# Nanobody substitutions against metallothiol transferase FosB

The target is metallothiol transferase FosB from Alkalicoccobacillus.

Target sequence: MIQGLGHITFSVTNMARSVRFYQAILGASPTVHGEKTAYFEVAGLWIALNLEDGIPRKDIYDSYTHVAFSVRSQDLTRLRLLLESIDADILPGRNRSVEGEGDSIYFRDPDGHLLEFHTGNITQRKEHYKKTNPSLLTNFND

Starting nanobody, numbered sequentially: QVQLVESGGGLVQVGGSLRLSCVVSGSVRSLNLVGWYRQAPGKRREMVADIDFKRDIKYAGSVKGRFTISRDNAKKTSYLQMNNVKPEDTGVYYCRLQNKKEYWGQGTQVTVSS

All structures and effects on binding described here come from computation, not experiment.

## N to A at position 32, K to H at position 54

The binder's N32, in CDR1, rests on target P92, and its K54, in CDR2, lies against target Y64 and Y106. The variant ranks worse than the starting design, which remains the baseline. H54 keeps both tyrosine contacts and adds a hydrogen bond to Y106, but A32 only grazes target L91 and P92. That lost packing may outweigh the new bond.

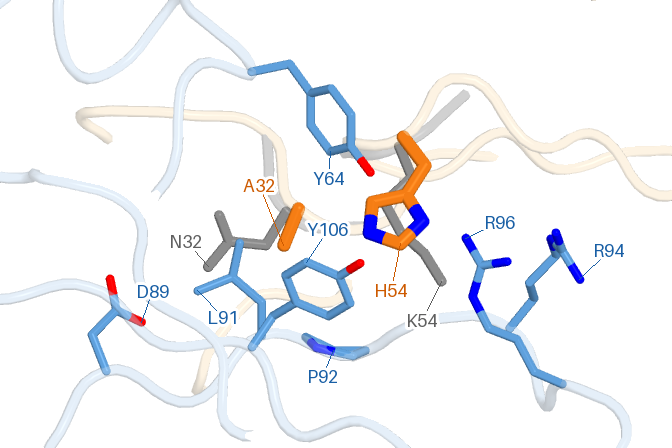
Positions 54 (K to H) and 32 (N to A), with old side chains gray, new ones orange, and target residues including Y64, P92 and Y106 blue. Only one of the repeated predictions is pictured each time, with dashes for its possible hydrogen bonds; the text follows the consensus of the predictions, so the two can differ.

## S to N at position 30, D to E at position 52

Binder S30 sits against target Y61, while D52 skims target P92 and R94. Predicted affinity is far lower, and the baseline stays. No reliable pose emerges, so contacts cannot explain the loss.

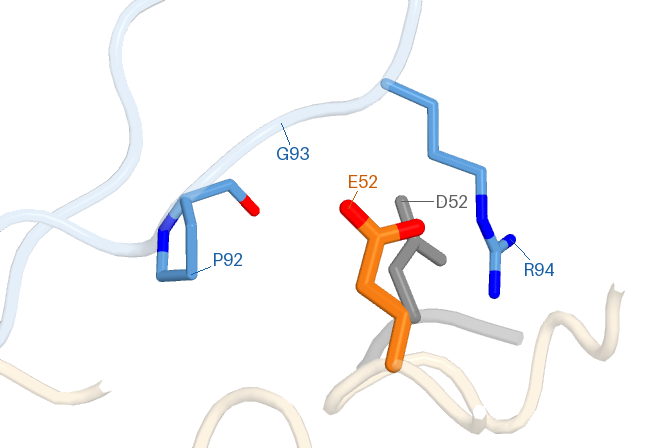
D to E at position 52, with target P92, G93 and R94.

## D to Q at position 50, F to V at position 53

In the binder's CDR2, D50 forms a salt bridge with target R94, and F53 nestles against target L91, Y106 and L114. This pair ranks far worse and is dropped. Its placement is uncertain, but removing a charge partner and a large hydrophobic ring could each be costly.

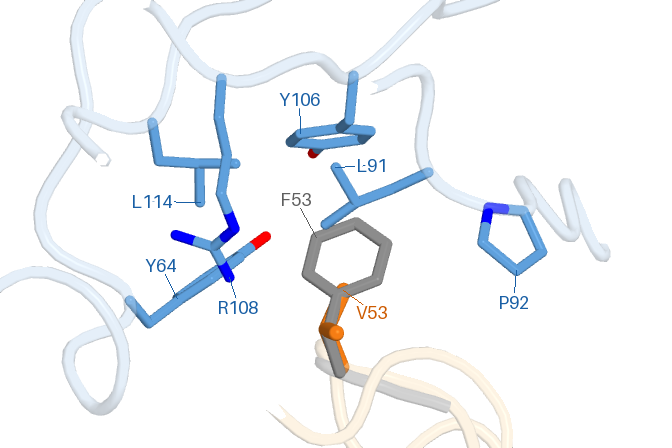
F to V at position 53, overlaid on the earlier pose, with target L91, Y106 and L114.

## S to E at position 30, F to W at position 53

Binder S30 contacts target Y61, and F53 covers the target's L91, Y106 and L114. The variant ranks worse, leaving the baseline unchanged. Again there is no dependable pose. Both side chains grow, so crowding is possible but unproven.

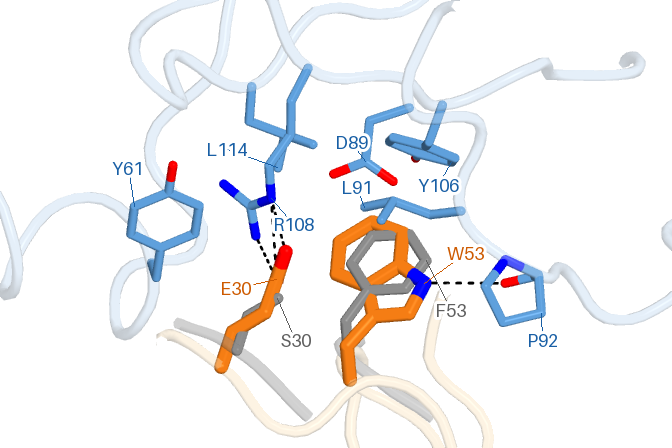
F to W at position 53 and S to E at position 30, with target Y61, L91, Y106 and L114.

## R to K at position 29, K to E at position 58

Binder R29 leans on target Y61, and binder K58 lies against target R94, bringing two positive charges together. Predicted affinity is higher, and this variant becomes the baseline. K29 keeps the tyrosine contact, E58 forms a salt bridge with R94, and binder Q98 now meets target P92. Turning repulsion into attraction is the likeliest reason, although the two substitutions are not separated here.

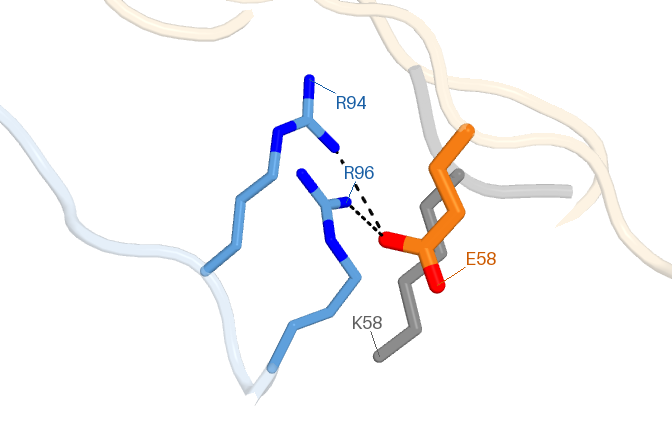
K to E at position 58, with target R94 and R96.

## D to G at position 52, E to R at position 58

In the new baseline, binder D52 and E58 both form salt bridges with target R94. Replacing them gives lower predicted affinity, so both acids stay. G52 hardly reaches R94, and R58 puts a positive charge beside it again. Binder D56 gains a salt bridge to that arginine, apparently too little to compensate.

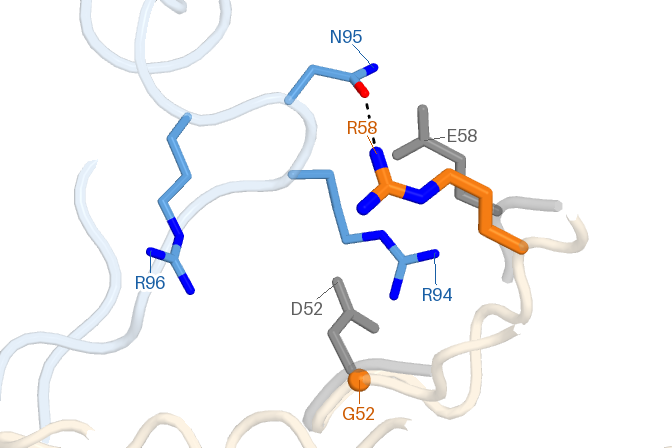
E to R at position 58 and D to G at position 52, with target R94, N95 and R96.

## S to F at position 30, L to M at position 33

Within CDR1, binder S30 touches target Y61 and L33 touches target P92. The result ranks worse and is set aside. F30 reaches target Y61 and R108, and M33 still meets P92, while binder N32 trades its P92 packing for a hydrogen bond to R108. The bulky ring may displace the loop, though the methionine could also contribute.

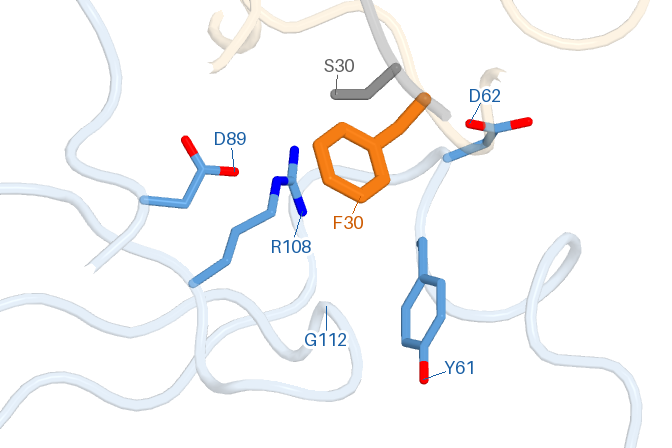
S to F at position 30, with target Y61, D62 and R108.

## N to L at position 32, D to P at position 52

Binder N32 rests on target L91 and P92, and D52 pairs with target R94. Predicted affinity is far lower, so neither substitution is kept. The model finds no convincing pose. Proline removes the negative charge and restricts the backbone, which might distort CDR2.

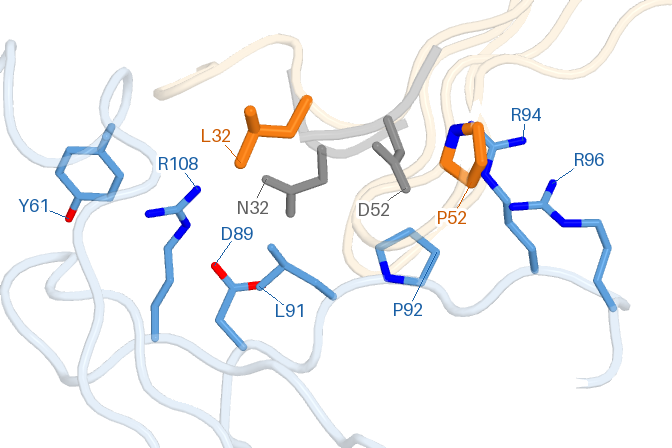
N to L at position 32 and D to P at position 52, overlaid on the earlier pose, with target L91, P92 and R94.

## D to N at position 52, F to M at position 53

Binder D52 holds target R94, while F53 contacts target Y64, L91, Y106 and L114. The variant ranks far worse than the baseline, which stands. With no trustworthy pose, the cause is open. Asparagine preserves size without charge and methionine preserves hydrophobicity without a ring, suggesting that at least one of the lost features matters.

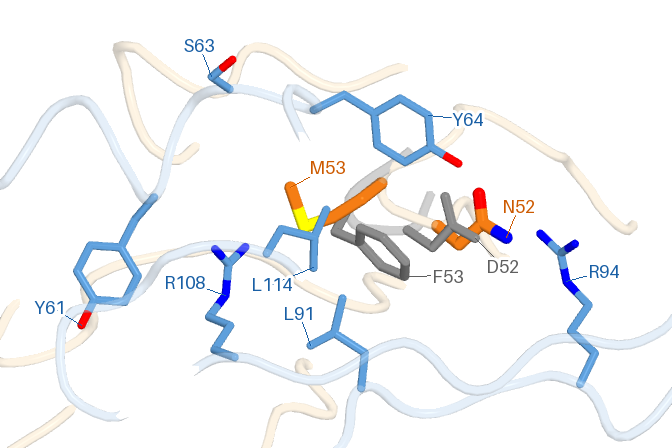
F to M at position 53 and D to N at position 52, with target Y64, L91, R94 and L114.

## D to Y at position 52, E to Q at position 58

Both binder acids are salt-bridged to target R94. With these substitutions predicted affinity is far lower, and the baseline is retained. Y52 lies against target P92 and R94 and hydrogen-bonds to the P92 backbone, while Q58 has no stable partner. Binder F53 loses target Y106, and K54 loses target Y64. New contacts seem a poor exchange for two charge pairs and the neighboring packing.

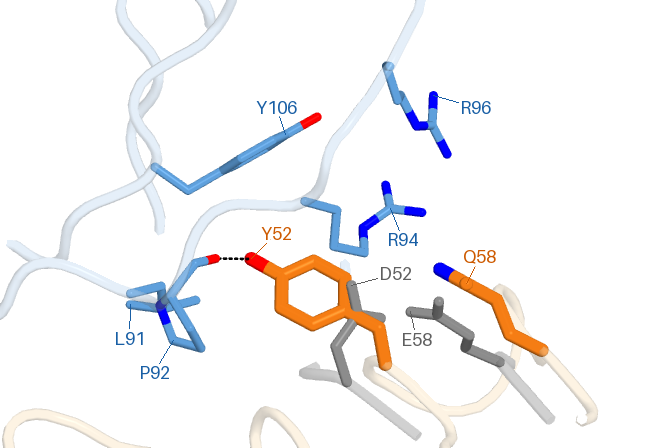
D to Y at position 52 and E to Q at position 58, with target P92, R94 and Y106.

## N to D at position 32, I to N at position 57

Binder N32 lies on target L91 and P92, whereas I57 only brushes target R94. This variant ranks better and takes over as the baseline. D32 keeps the packing and adds a salt bridge to target R108, despite sitting near the target's acidic D89. Binder S30 also gains a hydrogen bond to R108. Since N57 makes no lasting contact, the new charge pair is the more plausible source of the gain.

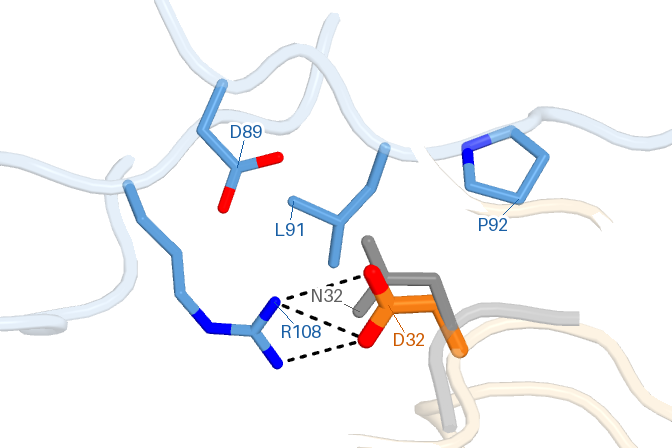
N to D at position 32, with target D89, L91, P92 and R108.

## S to A at position 30, D to E at position 56

Binder S30 now hydrogen-bonds to target R108, and D56 has a backbone hydrogen bond with target R94. Predicted affinity is higher, and both substitutions enter the baseline. A30 gives up the hydrogen bond and settles against target Y61, while E56 preserves the backbone bond. A small nonpolar group may suit the tyrosine, but the contacts do not clearly explain the gain.

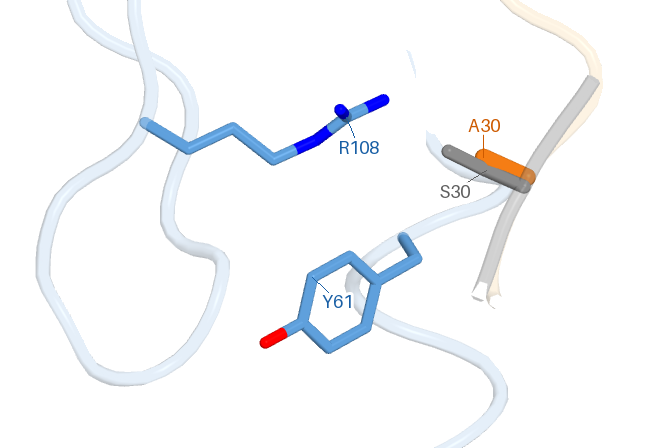
S to A at position 30, with target Y61 and R108.

## F to A at position 53, N to Y at position 57

Binder F53 spans target Y64, L91, Y106 and L114, and N57 is at the fringe of target R94. The pair ranks far worse and is discarded. A53 makes only glancing contacts, and Y57 remains peripheral. Emptying the hydrophobic site probably dominates, even though the binder's framework residues N73 and K76 gain polar contacts with target D62.

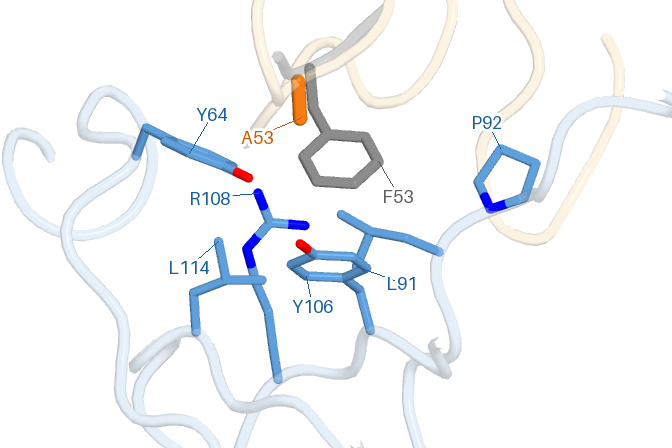
F to A at position 53, with target Y64, L91, Y106 and L114.

## F to L at position 53, N to T at position 57

The baseline again offers F53 on the target's hydrophobic patch and N57 scarcely touching target R94. Here too predicted affinity is far lower, and the baseline holds. T57 stays marginal, L53 brushes several residues without seating firmly, and binder K54 loses target Y106. Given the valine, tryptophan, methionine and alanine variants, the site appears to need phenylalanine's particular size and flat shape.

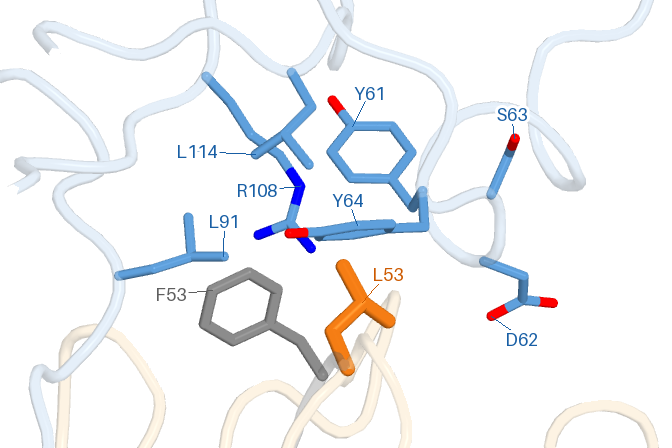
F to L at position 53, with target Y64, L91, R108 and L114.

## K to R at position 29, I to L at position 51

Binder K29 rests against target Y61, and I51 has little contact with target R94. The variant ranks worse, so K29 and I51 stay. R29 keeps the packing and adds a hydrogen bond to Y61, while L51 remains marginal. These contacts do not account for the decline.

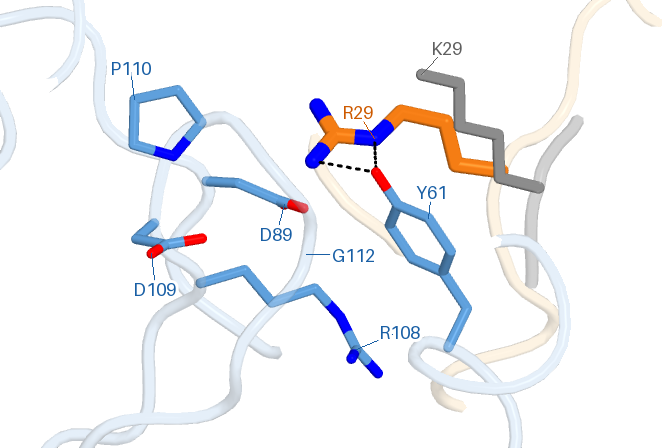
K to R at position 29, with target Y61, D89 and R108.

## K to I at position 29, D to Q at position 50

Binder K29 contacts target Y61, and D50 is salt-bridged to target R94. Predicted affinity is far lower, and the variant is not carried forward. I29 still meets Y61, but Q50 has no consistent partner, and binder D52 and E56 lose their hold on R94 too. D50 may therefore position the arginine for the other contacts, consistent with the earlier Q50 variant.

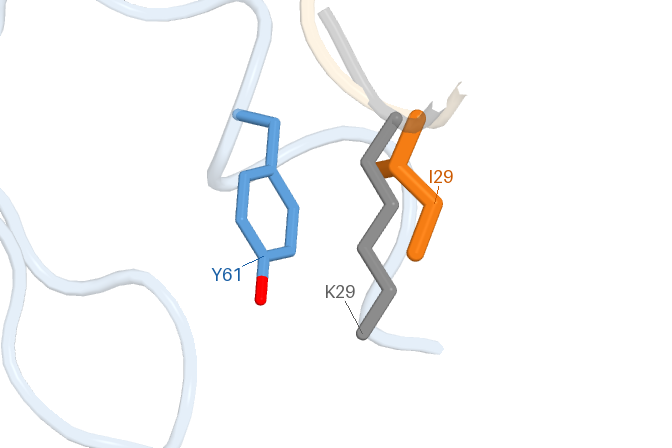
K to I at position 29, with target Y61.

## N to Y at position 57, K to Y at position 100

Binder N57 grazes target R94, while K100 in CDR3 grips target D87 through packing, a salt bridge and a hydrogen bond to its backbone. This variant ranks worse, and the baseline is unchanged. Y57 still hardly meets R94, and Y100 makes no persistent contact. Losing the link to D87 is the probable cause.

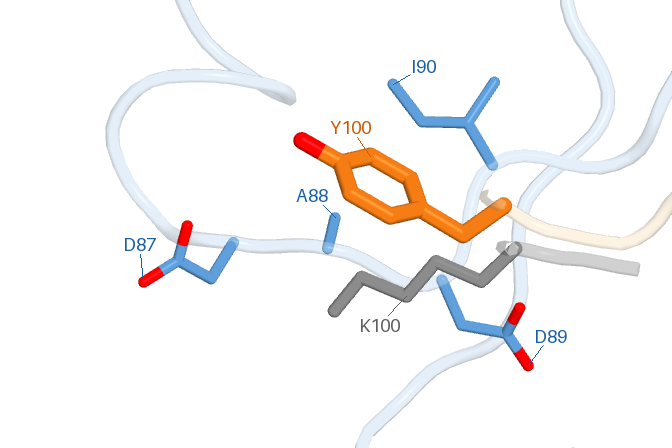
K to Y at position 100, with target D87, A88 and D89.

## The resulting design and what the predictions favor

The best design carries K29, A30, D32, E56, N57 and E58. It ranks far better than the start and has a confidently modelled interface.

Final sequence: QVQLVESGGGLVQVGGSLRLSCVVSGSVKALDLVGWYRQAPGKRREMVADIDFKRENEYAGSVKGRFTISRDNAKKTSYLQMNNVKPEDTGVYYCRLQNKKEYWGQGTQVTVSS

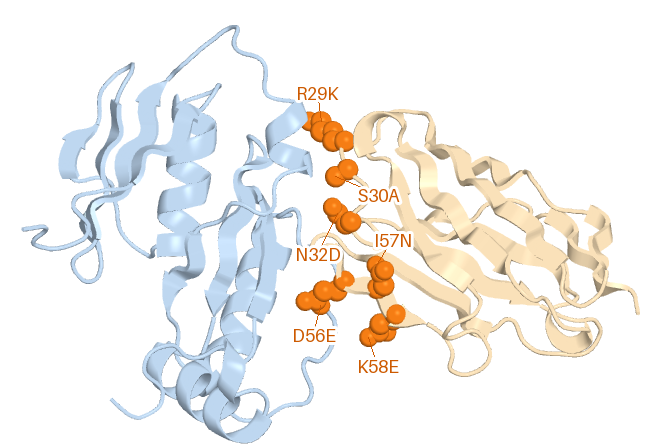
The final complex, with the target pale blue, the binder pale orange and side chains that differ from the start as orange spheres.

Because substitutions come in pairs, preferences at single positions are inferences. The predictions favor an acidic CDR2 around target R94: D50 and D52 form salt bridges, E56 makes a backbone hydrogen bond, and E58 lies alongside. They also favor phenylalanine at binder position 53, against target Y64, L91, Y106 and L114, with K54 next to the two tyrosines.

In CDR1, the favored pattern is K29 and a small residue at position 30 against target Y61, aspartate at position 32 for target R108, and L33 on target P92. In CDR3, lysine at position 100 suits target D87.

The predictions argue against replacing F53, D50 or D52, placing positive charge at position 58, enlarging position 30, or trading a salt bridge for an uncharged contact.